# Substitutions in a minibinder against an ATP-binding protein

A phenylalanine is the only aromatic residue in the site considered here, a helical surface of an ATP-binding protein. With a methionine and nearby leucines it forms a hydrophobic patch, while another part of the site is rich in aspartate and glutamate. All structures and binding outcomes below are computed predictions, not measurements.

Target sequence: MSGNNVNSIELRLPSRLGFEKIAMSTASSVAKLMGFAPDRVEDLKTAVAEACINAMEHGNKLDESLIVGVILSMDETSLEVKVLDTGTGPPSGVHAPDMDKKMHGEEASRGMGMFLIQSLVDEAEWVSAPLTGSYARLVIRLRKTED

Starting minibinder, 63 residues: MRLEDMTADELLAFYREAPQELLERLEALPRAERRKIAQIILEAQRAPSPEEREAIFNRIMGQ

Folding the sequences together gives this model.
Amino acid sequence: MSGNNVNSIELRLPSRLGFEKIAMSTASSVAKLMGFAPDRVEDLKTAVAEACINAMEHGNKLDESLIVGVILSMDETSLEVKVLDTGTGPPSGVHAPDMDKKMHGEEASRGMGMFLIQSLVDEAEWVSAPLTGSYARLVIRLRKTED
Amino acid sequence: MRLEDMTADELLAFYREAPQELLERLEALPRAERRKIAQIILEAQRAPSPEEREAIFNRIMGQ
């Protein structure tokens, strides 16, 4: 009855660098069909690539037996892309950016990478879930003029 | 030094050394400029050679 689930596409990718290009191409095609301008499409592709590479490299540790899930969800005004590491779920430790302590090195770079993605898309967040794994959520929205 | 005057390698070094300061300066830029610099940083950090990083910079800044 409710129609929001008929507007989604799911990809299951091996955790091998290079396969993020499939997610990028899919997101590009969907954004073009929805009428996003070319610069918005290019920004989304870059954000999706970074999210996928993070999931493959840092989430799944390039273990090719683990998958990266990519879920594209559409409505009339927005495209949401979730990039999930679907291996063993979140390991013990920090999964989302946390302002309790100043971070250094590679972990600080990972947290700040999501902020850079925010400069390319309308919403970006990283969610940690103990039983289902971590995911990055990216959203772009079509401009609507309000009267 | 303005961000638009930096090379790709200088931007990468800034991001590695002072990421919070870089992000604050990005937020202060007009959206079109902010997008270009963020895109350069994200693409260049995956480029293995200075020639590829320069090509990324030139492509994006020449848009």

At the start, binder Tyr15 in helix 1 and Pro19, Leu23 and Glu27 in helix 2 cover the target's Met112, Phe115 and Leu116. Helix 3 meets the acidic region: its Arg35 forms salt bridges with target Asp39 and Asp43, its Gln45 and Arg46 engage target Glu50, and its Leu42 spans both regions.

## Serine in place of Tyr15

The predicted verdict on this variant is an equivalent binder. The tyrosine ring rests against target Met112 and Leu116. With serine the pose shifts, and the binder's backbone hydrogen-bonds to that of target Met112 and Gly113. Binder Leu11 and Phe14 also reach Met112, while binder Arg46 loses its salt bridge. Gains and losses appear to cancel, and the starting design remains the running best.

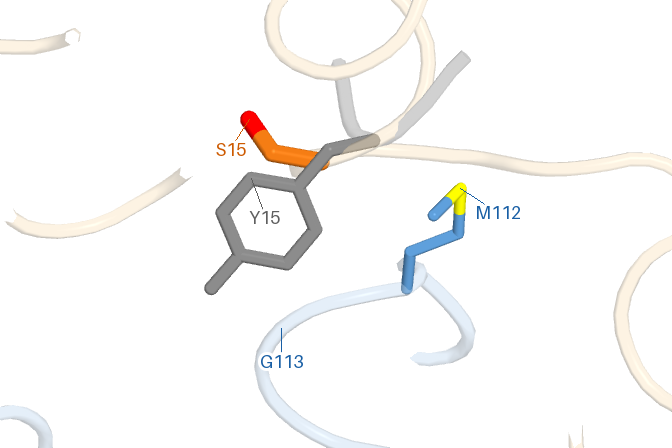
Serine (orange) in place of Tyr15 (gray), with target Met112 and Gly113 in blue and the old binder laid onto the new pose. The close-ups each come from a single predicted structure, whose polar contacts are dashed; the discussion ignores those that don't recur across predictions.

## Lysine in place of Tyr15, valine in place of Ala38

With these substitutions, predicted binding is up against the running best. Lys15 keeps contact with target Met112 but not Leu116. In helix 3, where alanine only grazes target Leu116 and Ser119, valine fits against both and Leu120. Filling this largely hydrophobic space plausibly helps, although the round isolates neither substitution. Both are carried forward.

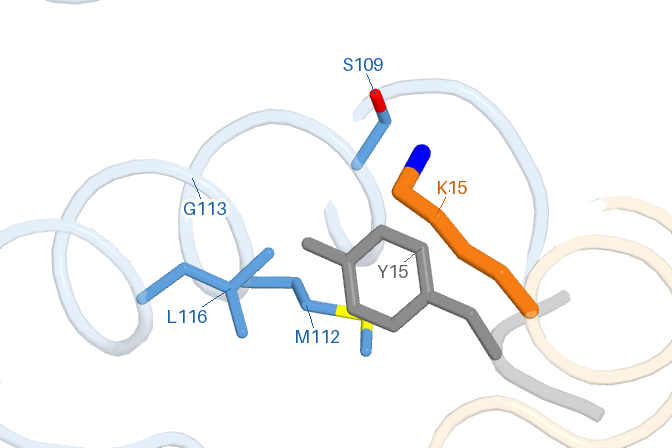
Lysine in place of Tyr15, with target Ser109, Met112, Gly113 and Leu116.

## Leucine in place of Arg35, isoleucine in place of Leu42

Under these helix 3 substitutions, modelled binding is far worse, and the binder cannot be placed reliably. Leucine cannot reproduce arginine's salt bridges to target Asp39 and Asp43, and isoleucine alters the shape presented to target Thr46, Glu50 and Leu116. Either could be responsible, and neither is kept.

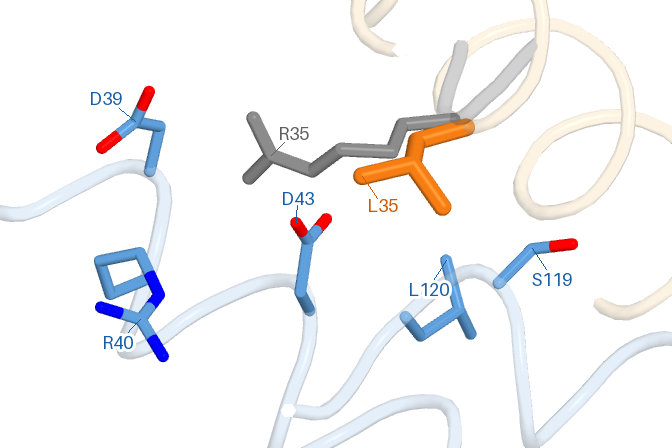
Leucine in place of Arg35, laid onto the earlier pose, with target Asp39, Arg40 and Asp43.

## Methionine in place of Gln45

This variant is predicted to be an impaired binder. Glutamine in helix 3 hydrogen-bonds to target Glu50, whereas methionine has no side-chain donor and merely brushes target Ser109. Binder Glu27, Val38 and Gln39 also lose contacts. The polar link probably helps seat the helix, and Gln45 stays.

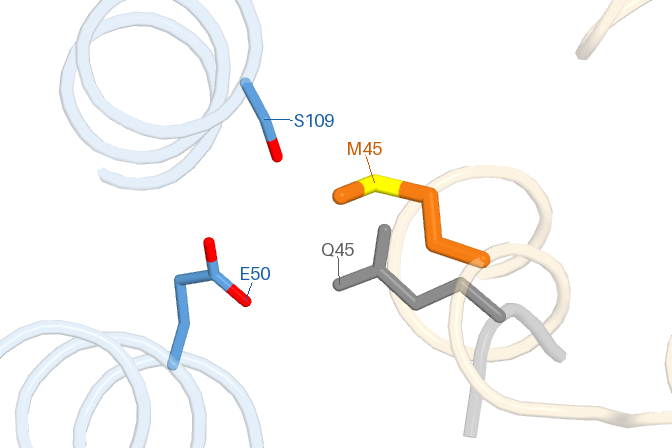
Methionine in place of Gln45, with target Glu50 and Ser109.

## Lysine in place of Arg34

Lysine here sends predicted binding down against the running best. Arginine in helix 3 lies against target Ser119. Lysine keeps that contact, adds a hydrogen bond to it and reaches target Leu116, but in a different pose. These local gains do not explain the decline, and Arg34 is retained.

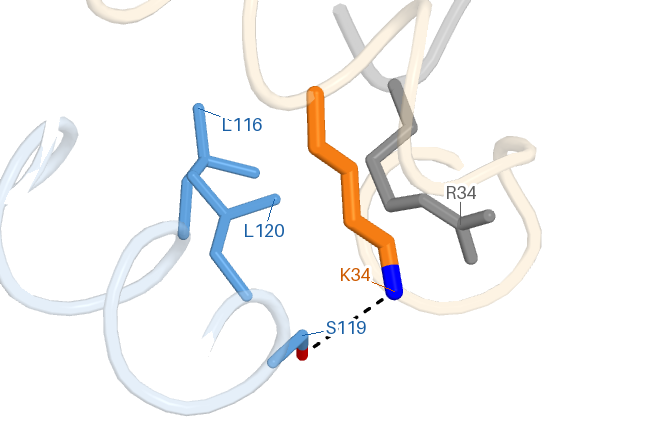
Lysine in place of Arg34, with target Leu116, Ser119 and Leu120 and the old binder laid onto the new pose.

## Asparagine in place of Gln20, methionine in place of Arg35

Under this pair, computed binding is far worse, and no dependable pose emerges. Gln20 in helix 2 only skims target Pro97, Met99 and Lys101, while Arg35 pairs with the target's aspartates. A large drop again accompanies an uncharged residue at position 35, suggesting that the charge matters, though neither round changes it alone. The pair is discarded.

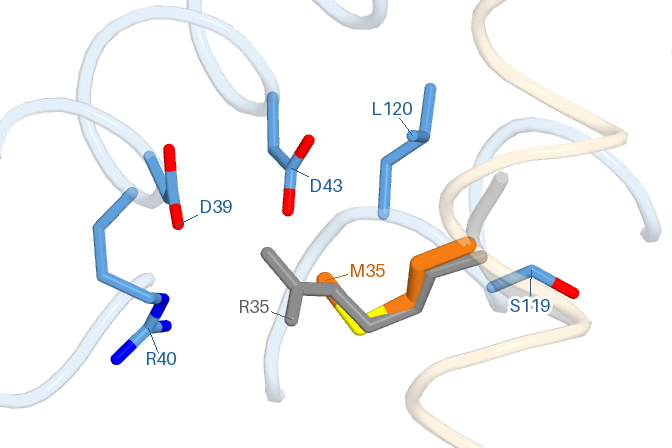
Methionine in place of Arg35, with target Asp39, Arg40 and Asp43.

## Arginine in place of Lys15, lysine in place of Arg31

The predicted verdict is an impaired binder. Lys15 lies against target Met112; in a different pose, arginine makes a backbone hydrogen bond there, contacts target Leu116 and forms a salt bridge with target Glu50. In helix 3, position 31 loses its faint contact with target Ser119 through Asp122. The new salt bridge may favor a poorer overall arrangement, but the substitutions cannot be separated. Neither is kept.

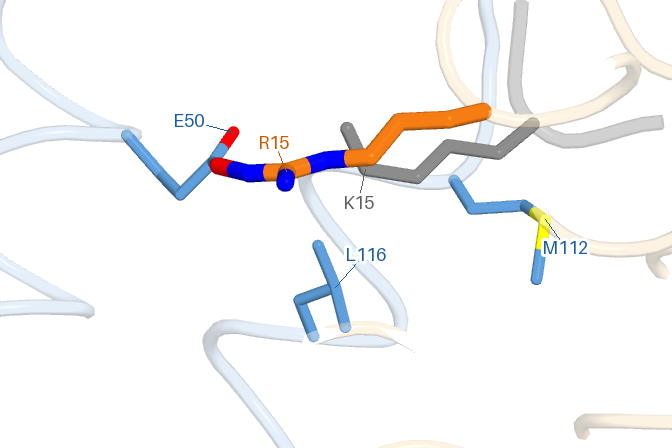
Arginine in place of Lys15, with target Glu50, Met112 and Leu116 and the old binder laid onto the new pose.

## Isoleucine in place of Glu27

This substitution leaves predicted binding level with the running best. Glutamate in helix 2 rests against target Phe115. Isoleucine, though hydrophobic, finds no lasting contact. Elsewhere, binder Lys15 gains target Leu116 and binder Glu43 loses a hydrogen bond to target Thr46, perhaps an even trade. Glu27 stays.

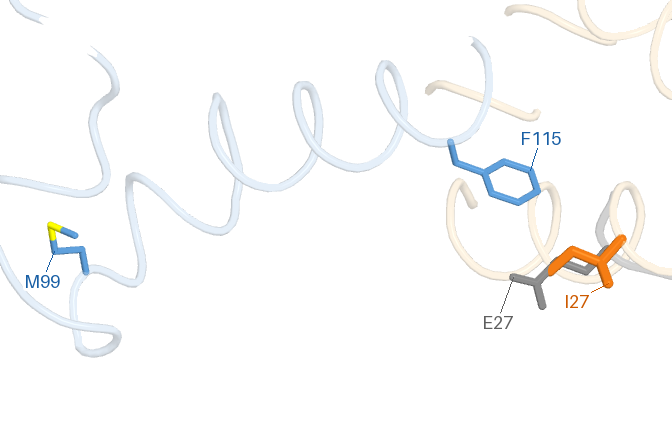
Isoleucine in place of Glu27, with target Met99 and Phe115.

## Alanine in place of Phe57

Under this substitution, predicted binding is better. Neither side chain, in helix 4, holds a contact with the target, yet the pose shifts. Binder Leu23 trades target Met112 for Gln118, binder Arg31 reaches target Asp39 and Arg40, and binder Glu27 and Val38 lose contacts. The effect is presumably indirect, perhaps through the way the binder's helices settle together. Ala57 is carried forward.

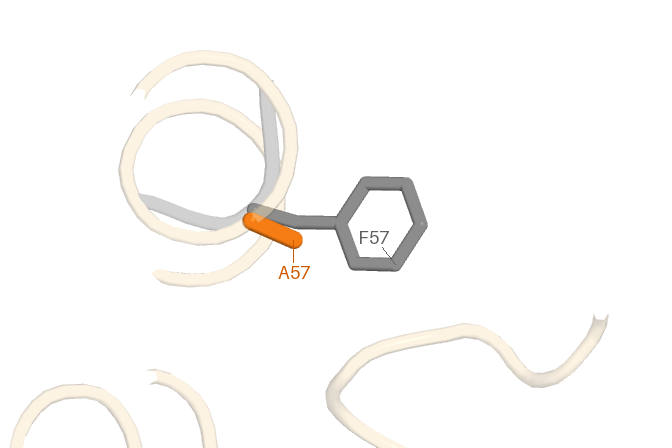
Alanine in place of Phe57, with the old binder laid onto the new pose and no target residue near enough to draw.

## Glutamate in place of Leu23, glutamine in place of Glu43

This variant is predicted to be an improved binder. Position 23 keeps target Phe115 and releases Gln118, while Gln43 in helix 3 comes lightly against target Thr46, where glutamate has no stable contact. As the pose shifts, binder Arg31 disengages, binder Leu22 meets target Met112, and binder Leu26 and Glu27 meet target Phe115. Better coverage of the patch may help, as may less negative charge near the acidic region. Both substitutions are kept.

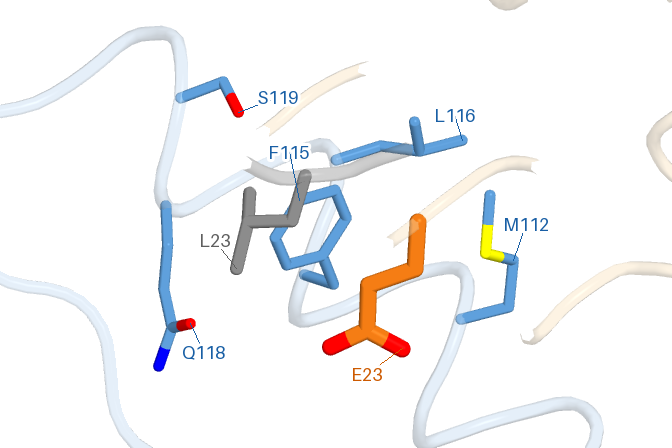
Glutamate in place of Leu23, with target Met112, Phe115 and Gln118.

## Methionine in place of Lys15, asparagine in place of Leu42

Together these send predicted binding far below the running best. Methionine adds target Pro97 and Phe115 to lysine's contacts with Met112 and Leu116. Asparagine only skirts the surface where leucine nestles against target Thr46, Glu50 and Leu116. The pose shifts, undoing helix 2's recent gains. Lost hydrophobic bulk at position 42 is a plausible cause, not isolated here. Neither is kept.

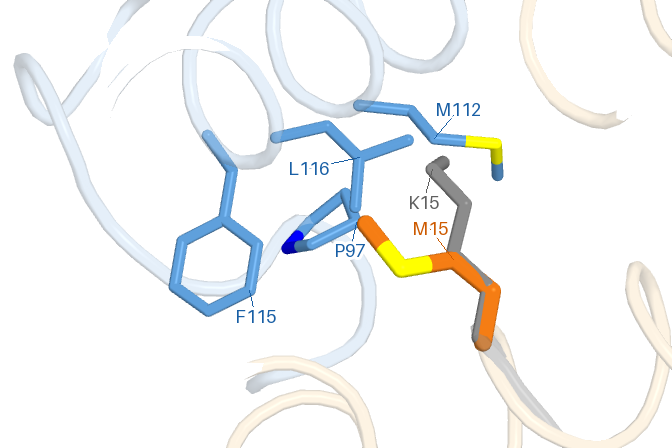
Methionine in place of Lys15, with target Pro97, Met112, Phe115 and Leu116 and the old binder laid onto the new pose.

## Arginine in place of Glu23

Under this charge reversal, modelled binding is essentially unaffected. Arginine still lies against target Phe115 and adds a hydrogen bond to target Gln118, but the shifted pose draws binder Leu26 and Glu27 off the ring. The sign of the charge seems unimportant, perhaps because either side chain offers the ring a hydrocarbon stem. Glu23 stays.

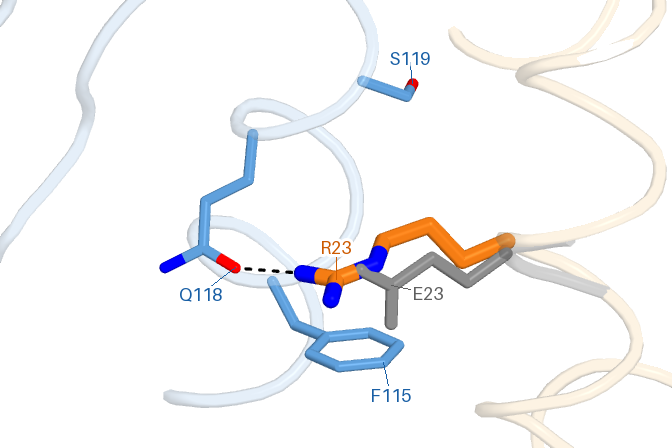
Arginine in place of Glu23, with target Phe115, Gln118 and Ser119 and the old binder laid onto the new pose.

## Arginine in place of Gln39

The predicted verdict is an improved binder. Glutamine in helix 3 hydrogen-bonds to target Asp43, Thr46 and the backbone of Glu42. Arginine lies along target Glu42, Thr46 and Leu120 and forms a salt bridge with Asp43, while binder Gln43 gains a hydrogen bond to Thr46. A long cationic side chain appears to suit this acidic surface, even though binder Arg35 now sits near the like charge of target Arg40. Arg39 is carried forward.

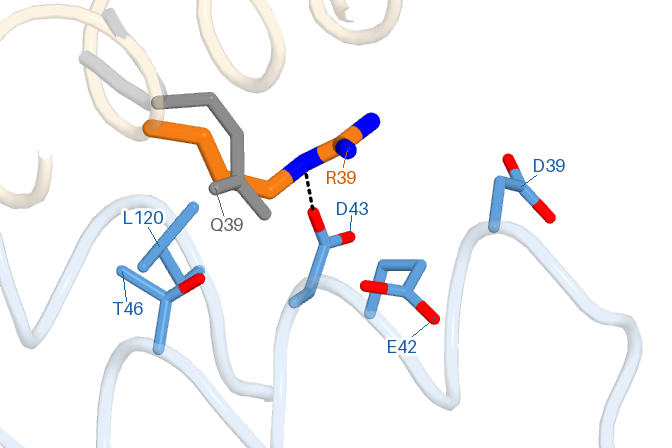
Arginine in place of Gln39, with target Glu42, Asp43, Thr46 and Leu120.

## Leucine in place of Pro19

Leucine here takes predicted binding sharply down from the running best. It meets target Met112 more fully than proline does, but binder Lys15, Leu22 and Arg34 lose target Leu116, Met112 and Ser119, respectively. Proline's rigid ring may set the geometry of helix 2, or the larger side chain may displace its neighbors. Pro19 stays.

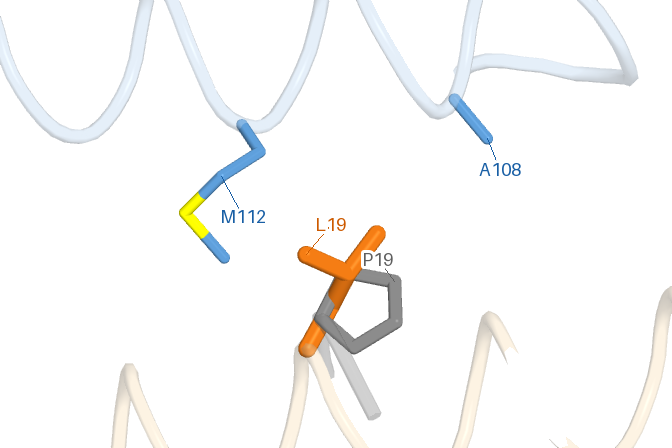
Leucine in place of Pro19, with target Ala108 and Met112.

## Glycine in place of Gln20, alanine in place of Pro50

Under these substitutions in helices 2 and 4, computed binding is worse. Neither position keeps a target contact before or after, so contacts offer no explanation. Both changes allow more backbone freedom, which might loosen the fold. They are discarded.

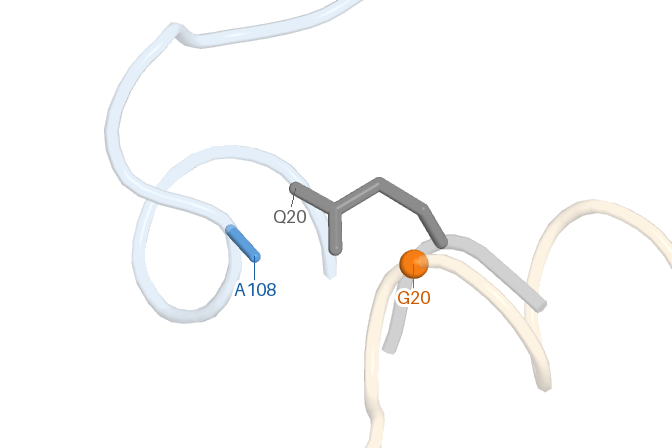
Glycine in place of Gln20, with target Ala108.

## Tyrosine in place of Arg31

This variant is predicted to be an impaired binder. Arg31 has no persistent target partner in the running best, whereas tyrosine hydrogen-bonds to the backbone of target Ser119. The added bond leaves the decline unexplained, and Arg31 is retained.

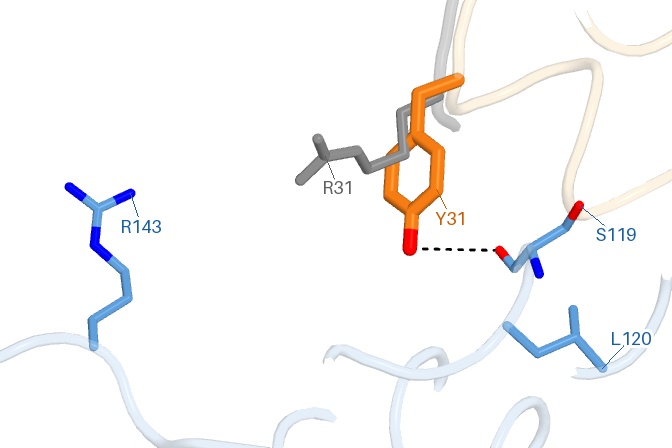
Tyrosine in place of Arg31, with target Ser119, Leu120 and Arg143.

## Isoleucine in place of Pro19

With isoleucine, predicted binding falls far below the running best. Like leucine, it turns a glancing contact with target Met112 into a full one. Binder Lys15, however, loses target Met112 and Leu116, and binder Arg34 again loses target Ser119. Both variants suggest that proline's shape matters more than added hydrophobic surface, and Pro19 stays.

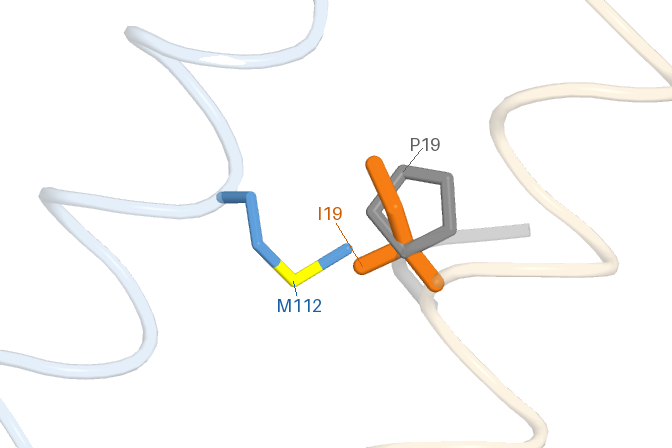
Isoleucine in place of Pro19, with target Met112 and the old binder laid onto the new pose.

## Asparagine in place of Leu42

Under this substitution alone, predicted binding is far worse, and no trustworthy pose remains. Leucine links target Thr46 and Glu50 with Leu116, and a polar amide is probably costly to bury there. This supports the suspicion that asparagine also harms the earlier variant with Met15. Leu42 is retained.

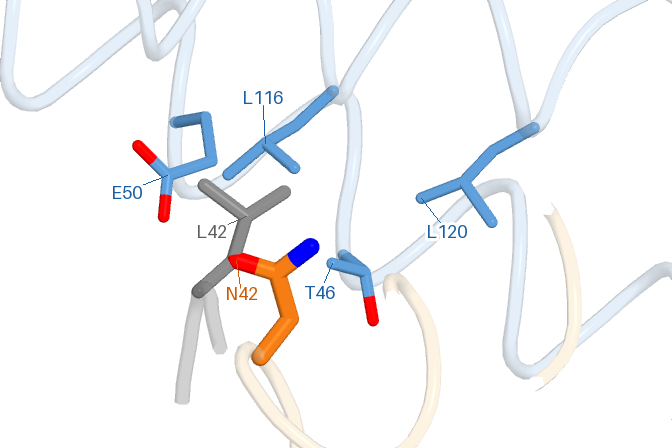
Asparagine in place of Leu42, with target Thr46, Glu50, Leu116 and Leu120.

## The resulting design

The best design overall carries Lys15, Glu23, Val38, Arg39, Gln43 and Ala57. It is predicted to bind far better than the start, with a confidently modelled interface.

Final sequence: MRLEDMTADELLAFKREAPQELEERLEALPRAERRKIVRIILQAQRAPSPEEREAIANRIMGQ

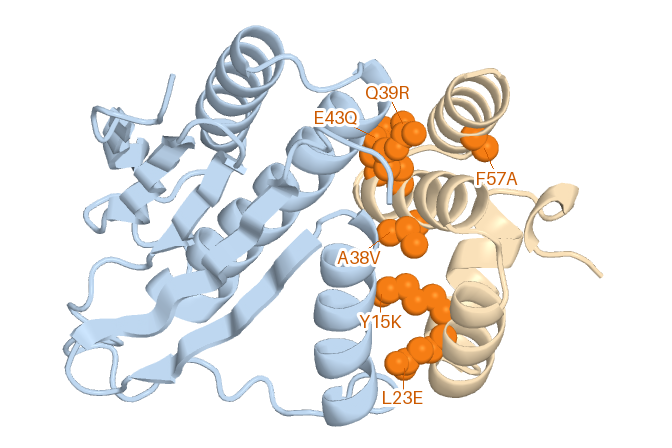
The whole final complex, with the target pale blue, the binder pale orange and side chains that differ from the start as orange spheres.

## What this target wants from a binder

The predictions favor a helix 3 that answers the target's acidic region with positive charge: binder Arg35 at target Asp39 and Asp43, binder Arg39 at Asp43, and binder Arg46 at Glu50. Binder Gln43 and Gln45 add hydrogen bonds to target Thr46 and Glu50. The same helix supplies nonpolar side chains toward target Leu116, notably Leu42 and probably Val38, whose gain comes only in a pair.

At the hydrophobic patch, the favored design sets binder Lys15 and Leu22 against target Met112, and binder Glu23, Leu26 and Glu27 around target Phe115. Binder positions 15, 23 and 27 tolerate some variety. The predictions also prefer proline at binder position 19, arginine at 31 and 34, and alanine over phenylalanine at 57.

They disfavor asparagine at binder position 42, methionine at 45, bulky aliphatic residues at 19 and, probably, loss of the charge at 35. They also caution against adding a local contact at the expense of those that neighboring residues already make.